# Designing a minibinder against ThiS

The binder covers a patch of beta strands and adjoining loops on ThiS, a thiamine biosynthesis protein from Streptomyces. Alanines and a leucine form the middle of this surface, with glutamates and arginines around its edges.

Target sequence: MTQDATQTRTDTRTDSPAHAPTITVNGAPRTIAAGLTLDALVATLTAAHRGVAAAVNEDVVPRGDWPTTILGDGDRVEILTAVQGG

The starting binder has 77 residues and meets the target mainly through two helices.

Starting sequence: PFPYGSPKAERFLRRMFYAMGRDYREQARRDGEPITEEDKENFARLVWEAAQRFSGGRLSERIREIMAEAILEVLNQ

Folding the sequences together gives this model.
């Protein structure tokens, strides 16, 4: 059963690099892990646990929905937080 | 580029500021800790930064009004 019946045209491995989605965050491009939630993204940007607003594609997402909001390639994310980088 | 200054852009910014103020109140309630002076200062800075980004550096009268409303809402807590 070693017949290569469907080994195909691209003899190269199809082990392309993992396709990590690229989003924008506050206008800046960012590569993220596939399946990243908005909750997890916010946690990488700020230690603040209050006074954070987030939107995906101009649609405000309340905090209760962040853990179930999965980000995909091309999403435009706006995160307003008073504490960024500090 | 996002067309700022349109009614949609102004409405989006207002919704973002409203969501942020609500988040302060809800999280303060959950934490059992009141909104602090540091929270108020951070909010004012955030409002300024967001308005600059969404306006492209030109703060219209409408955007300034939105900023003032947001800041007063938090400062009066």
């Amino acid at each position: 059963m070693t017949q290569d019946a469907t080994q195909t045209r691209t003899d190269t491995r199809t082990d392309s690099p993992a396709h990590a989605p690229t989003i924008t965050v506050n206008g800046a491009p960012r590569t993220i892990a596939a399946g990243l939630t908005l909750d997890a993204l916010v946690a990488t940007l700020t230690a603040a646990h209050r006074g954070v607003a987030a939107a995906v594609n101009e649609d405000v997402v309340p905090r209760g929905d962040w853990p179930t909001t999965i980000l995909g390639d091309g999403d435009r994310v706006e995160i307003l937080t008073a504490v960024q980088g500090g | 580029p996002f067309p700022y200054g349109s009614p949609k852009a102004e409405r989006f910014l207002r919704r973002m500021f409203y969501a942020m103020g609500r988040d302060y109140r809800e999280q303060a309630r959950r934490d059992g800790e009141p909104i602090t002076e540091e929270d108020k200062e951070n909010f004012a800075r955030l409002v300024w930064e967001a308005a600059q980004r969404f306006s492209g550096g030109r703060l219209s009268e409408r955007i300034r009004e939105i900023m003032a409303e947001a800041i007063l809402e938090v400062l009066n807590q």

All structures and binding effects here are computed, and none has been checked by experiment. Each mutant is made from, and compared with, the working design, meaning the best one so far.

## R53->F

Binder R53, in helix 2, rests against target N26 and forms a salt bridge with E78. True or false: R53->F would favor binding.

False; predicted binding is about the same, and R53 stays. F53 only grazes target N26, which suggests that the salt bridge is dispensable.

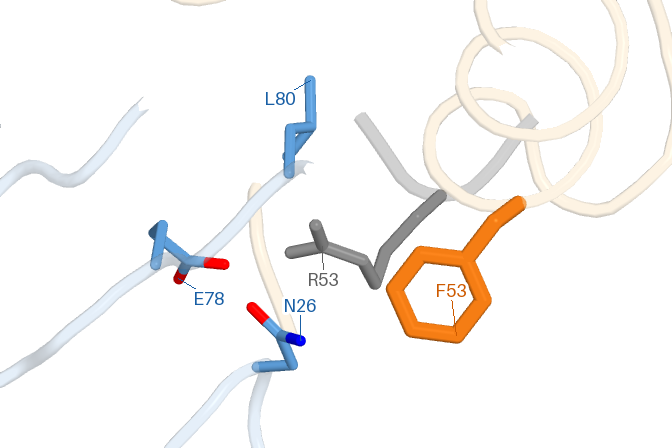
R53->F near target N26, E78 and L80, with the old side chain gray, the new one orange and target residues blue. The close-ups each come from a single predicted structure, whose polar contacts are dashed; some don't hold up in repeat predictions, and the text doesn't count them.

## A28->W

Binder A28, in helix 1, lightly brushes target R50. Up, down, or flat: binding after A28->W?

Far down, by prediction, so A28 stays. The mutant has no reliable modeled placement on the target, perhaps because tryptophan is too bulky here.

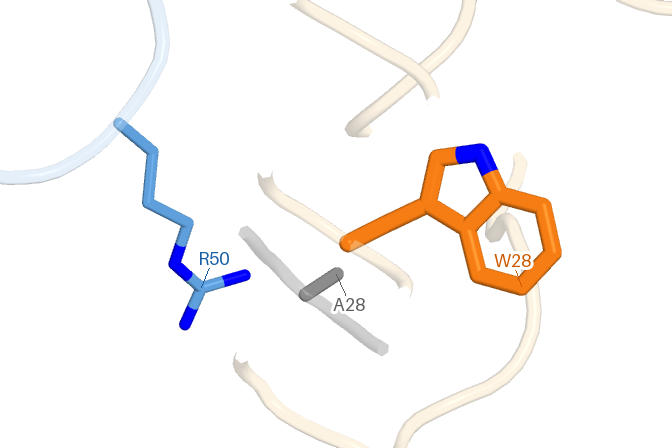
A28->W beside target R50.

## M16->V, Y24->N, Q27->Y and E33->Q

In binder helix 1, M16 covers target A53, A54, A55, V60, E78 and L80, Y24 meets target R50 and G51, and Q27 meets target R50 and R63. Binder loop residue E33 skims target R50. What do M16->V, Y24->N, Q27->Y and E33->Q together do to affinity?

They lower predicted affinity greatly and are dropped. The bound arrangement becomes uncertain. Valine may lack methionine's reach across the strands, but no single replacement can be blamed.

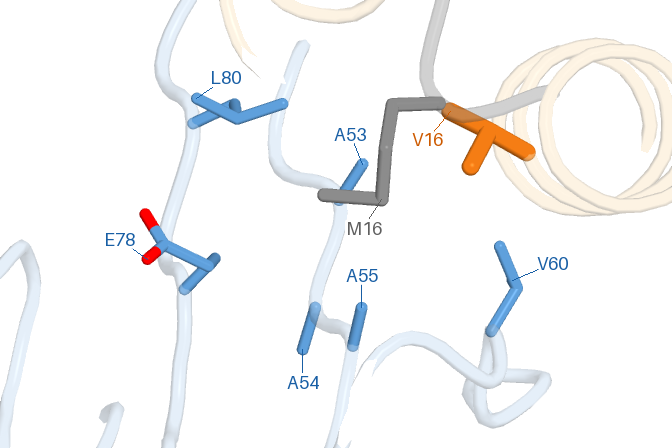
M16->V with target A53, A54, A55, V60, E78 and L80.

## F2->I

Binder F2, in the opening loop, leans on target E58. What consequence do you predict for target engagement after F2->I?

Probably no change in modeled engagement, and F2 stays. I2 makes no lasting contact, so the ring's contact with target E58 seems to matter little.

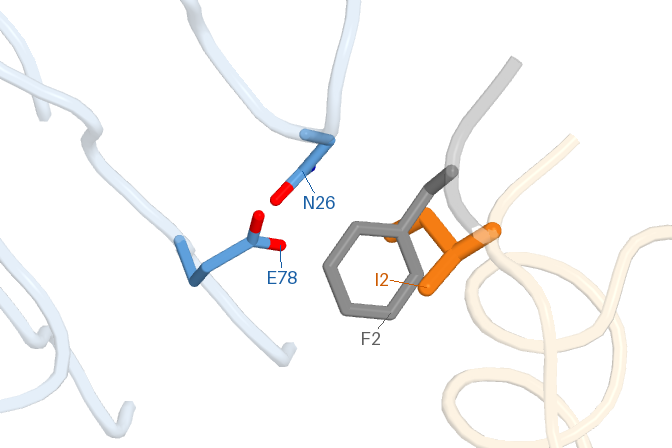
F2->I with target N26 and E78, the old binder laid onto the new pose.

## Y24->F

Binder Y24 lies against the target loop at R50 and G51. In your opinion, does Y24->F push affinity up or down?

Up, in the prediction, and F24 enters the working design. The ring touches the same residues. Elsewhere, binder Y4 gains a hydrogen bond to target E78, while binder D31 loses its salt bridge to target R50. Removing the hydroxyl may avoid the cost of drawing a polar group out of water.

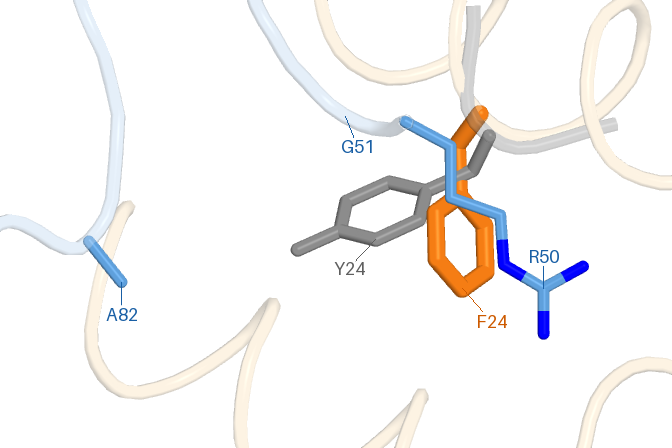
Y24->F with target R50, G51 and A82.

## D23->T

Binder D23, in helix 1, hydrogen-bonds to the backbone of target G51 and V52 and pairs with target R63. True or false: D23->T would favor binding.

False; it is predicted to disfavor binding strongly, and D23 stays. No dependable pose emerges. Threonine is uncharged and probably cannot hold both the backbone and the arginine as a carboxylate does.

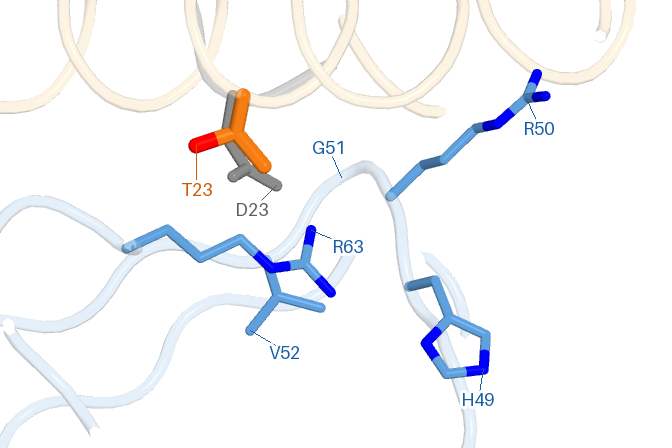
D23->T with target H49, R50, G51, V52 and R63.

## F2->Y, F12->M, F17->E and E33->Q

In the binder's loops, F2 touches target E58, and the E33 backbone hydrogen-bonds to target R50. In helix 1, F12 covers target A55, E58 and E78, while binder F17 meets target L80. Is binding up, down, or flat after F2->Y, F12->M, F17->E and E33->Q?

Predicted binding is sharply down, and none is kept. The complex cannot be modeled with confidence. A charge beside target L80 or the loss of the binder's F12 ring could be responsible, but this mutant does not separate them.

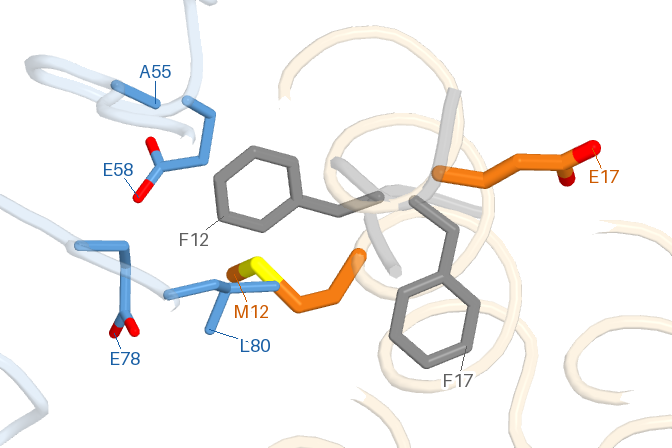
F12->M and F17->E with target A55, E58, E78 and L80, the mutant laid onto the earlier design's pose.

## K8->R, Q27->A, L46->D and E49->R

In binder helix 1, K8 has no steady partner and Q27 touches target R50 and R63. In helix 2, L46 rests on target T81 and A82, while binder E49 stays clear. What do K8->R, Q27->A, L46->D and E49->R do to affinity?

They raise predicted affinity, and all join the working design. R8 forms a salt bridge with target E58, and A27 still touches target R50. D46 keeps the leucine's partners and adds a hydrogen bond to the target A82 backbone, while R49 remains unengaged. Binder D31 regains its bridge to target R50, and binder R53 hydrogen-bonds to target N26. These polar links may explain the gain, but the credit belongs to the group.

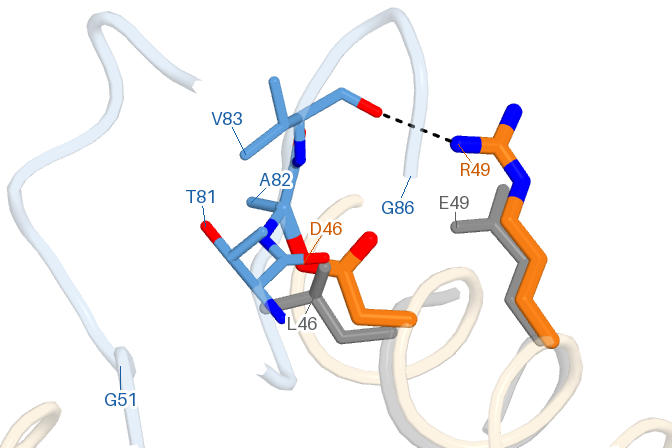
L46->D and E49->R with target G51, T81, A82, V83 and G86.

## F24->Y

Binder F24 now sits against target G51. What do you predict for target engagement after F24->Y?

Probably weaker engagement, as modeled, so F24 stays. Y24 touches target R50 and G51, and binder R53 loses its hydrogen bond to target N26. The result fits the idea that a hydroxyl is costly here.

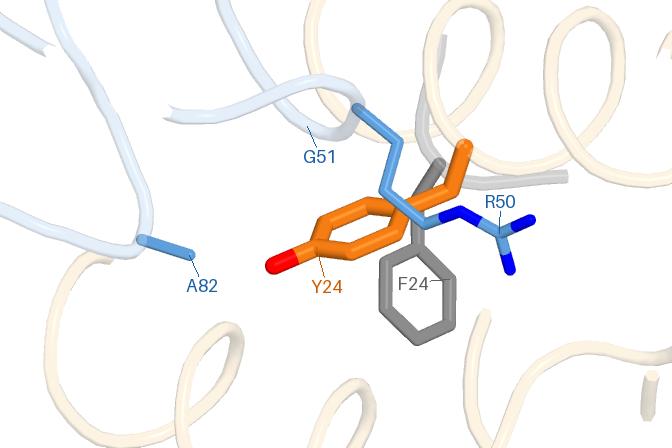
F24->Y with target R50, G51 and A82.

## V47->A

Binder V47, in helix 2, has no consistent contact with the target. Would you say V47->A pushes affinity up or down?

Neither direction, the prediction suggests, and V47 stays. A47 just reaches target A82. Binder M16 and M20 gain contacts while Y4, F24 and D39 lose some, so the shifts may cancel.

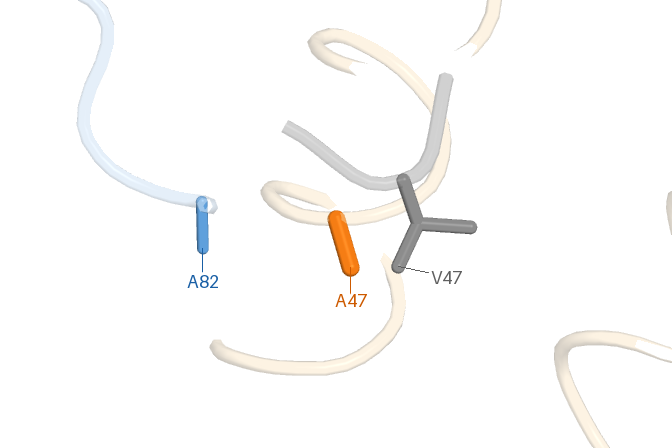
V47->A beside target A82.

## L13->F

Binder L13, in helix 1, makes only glancing contact with target L80. True or false: L13->F would favor binding.

True; predicted binding improves, and F13 joins the working design. Its ring settles onto target L80 as binder F17 leaves it. Binder M20 gains target T81 and A82, and binder F43 also reaches A82, though binder F2 and Y4 lose interactions. The larger side chain probably fills the space over the leucine better.

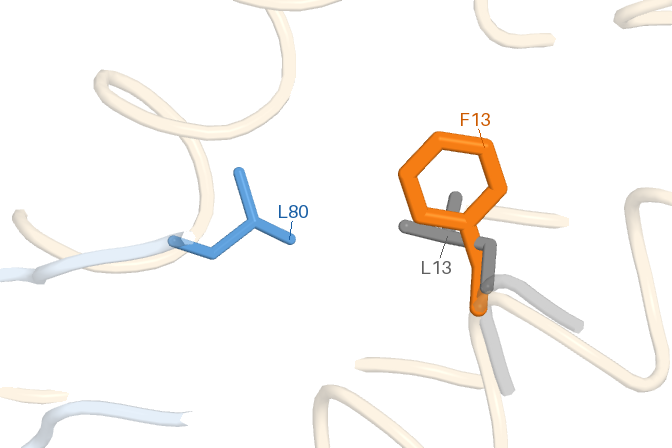
L13->F beside target L80.

## F24->Y alongside F13

With F13 in place, binder F24 rests on target R50. Up, down, or flat: binding after F24->Y in this setting?

Far down, as computed, and F24 stays. Y24 touches target R50 and G51, but binder M20 and F43 come away from target A82. Accommodating the hydroxyl may disturb that neighboring packing.

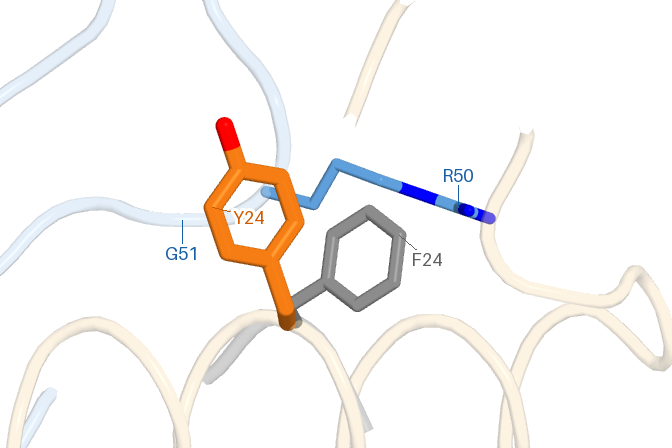
F24->Y with target R50 and G51.

## A50->L

Binder A50, in helix 2, sits just within reach of target L80, T81 and A82. What does A50->L do to affinity?

It lowers predicted affinity substantially, so A50 stays. L50 presses on target L80 and T81, binder F54 loses target N26, and binder R30 approaches the likewise positive target R63. The added bulk may wedge the binder into a poorer position.

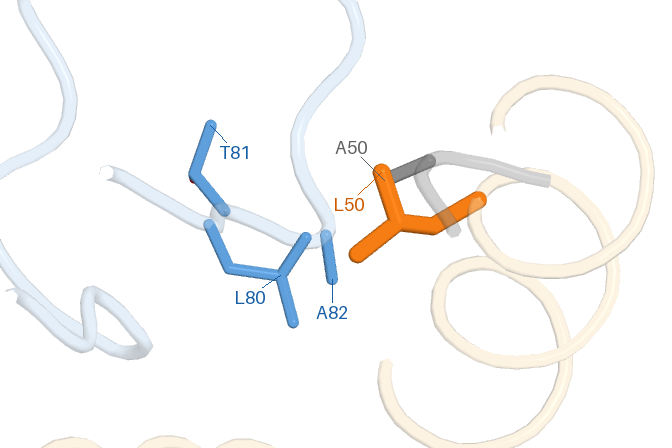
A50->L with target L80, T81 and A82.

## E37->D

Binder E37, in helix 2, has no stable partner on the target. What consequence would E37->D have for engagement?

Probably none; predicted engagement holds steady, and E37 stays. D37 is also off the interface, where a shorter side chain of the same charge presumably matters little.

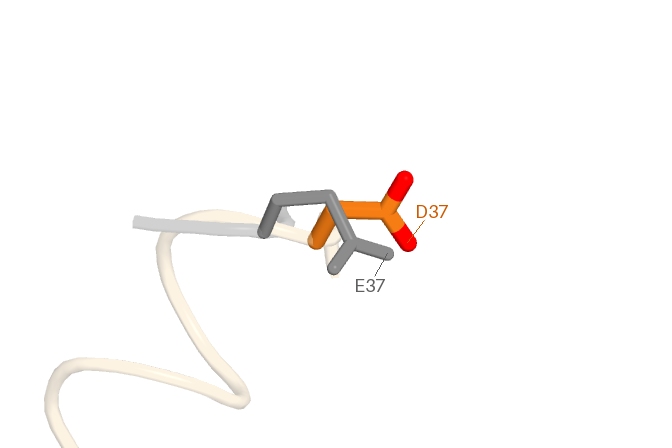
E37->D, with no target residue close enough to draw.

## F24->H

The ring of binder F24 still lies along target R50. Do you think F24->H pushes affinity up or down?

Down by a wide margin, in the prediction, and F24 stays. H24 touches target R50 and G51, but binder M20 loses target T81 and A82, and binder F43 loses target G51. As with tyrosine, a more polar ring seems to suit this spot poorly.

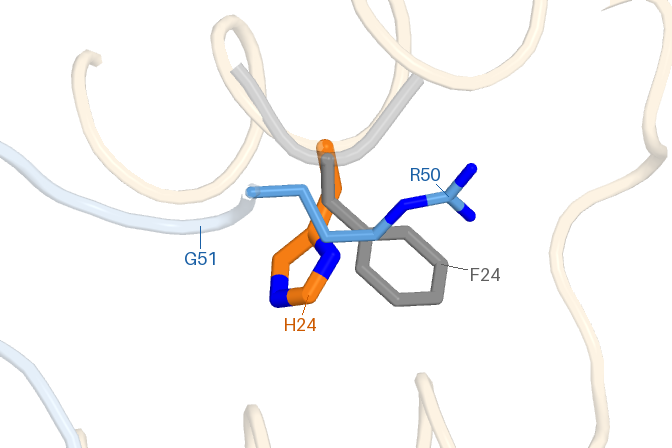
F24->H with target R50 and G51.

## F2->W

Binder F2 now only brushes target E58. True or false: F2->W would favor binding.

False; predicted binding is essentially unaffected, and F2 stays. W2 lies more fully against target E58, but as isoleucine also suggested, this contact appears to contribute little.

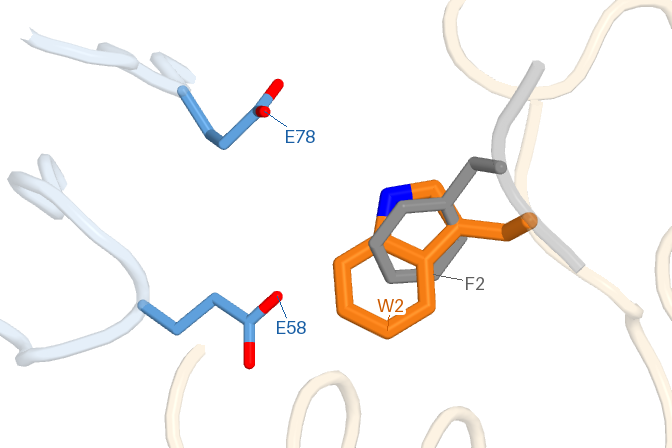
F2->W with target E58 and E78.

## The resulting design

The best design overall carries K8->R, L13->F, Y24->F, Q27->A, L46->D and E49->R. It is predicted to bind far better than the starting design, and its interface is modeled with confidence.

Final sequence: PFPYGSPRAERFFRRMFYAMGRDFREAARRDGEPITEEDKENFARDVWRAAQRFSGGRLSERIREIMAEAILEVLNQ

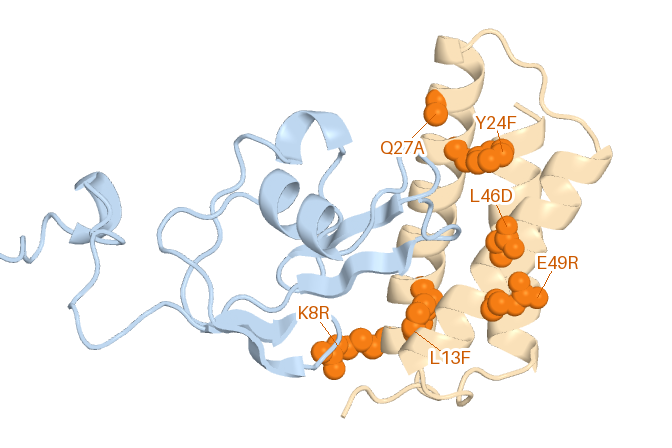
The whole final complex, with the target pale blue, the binder pale orange and side chains that differ from the start as orange spheres.

## What this target wants from a binder

The predictions favor a nonpolar center. Binder F12, M16 and M20 cover the target strand from A53 to A55, while binder F13, M16, M20 and F54 gather around target L80. Phenylalanine does better than leucine at binder position 13, and better than tyrosine or histidine at 24, beside target R50.

At the edges, the favored design matches charges. Aspartate at binder position 23 has the clearest support, holding the target's G51 and V52 backbone as well as R63. Binder R8 pairs with target E58, and binder D31 with target R50. Binder R8, A27, D46 and R49 are supported only as a set.

The predictions argue against large side chains at binder positions 28 and 50, polar rings at 24 and loss of the carboxylate at 23. Changes at 12, 16 and 17 call for caution, though they appear only in combinations. Positions 2, 37, 47 and 53 tolerate the replacements tried, with no predicted gain.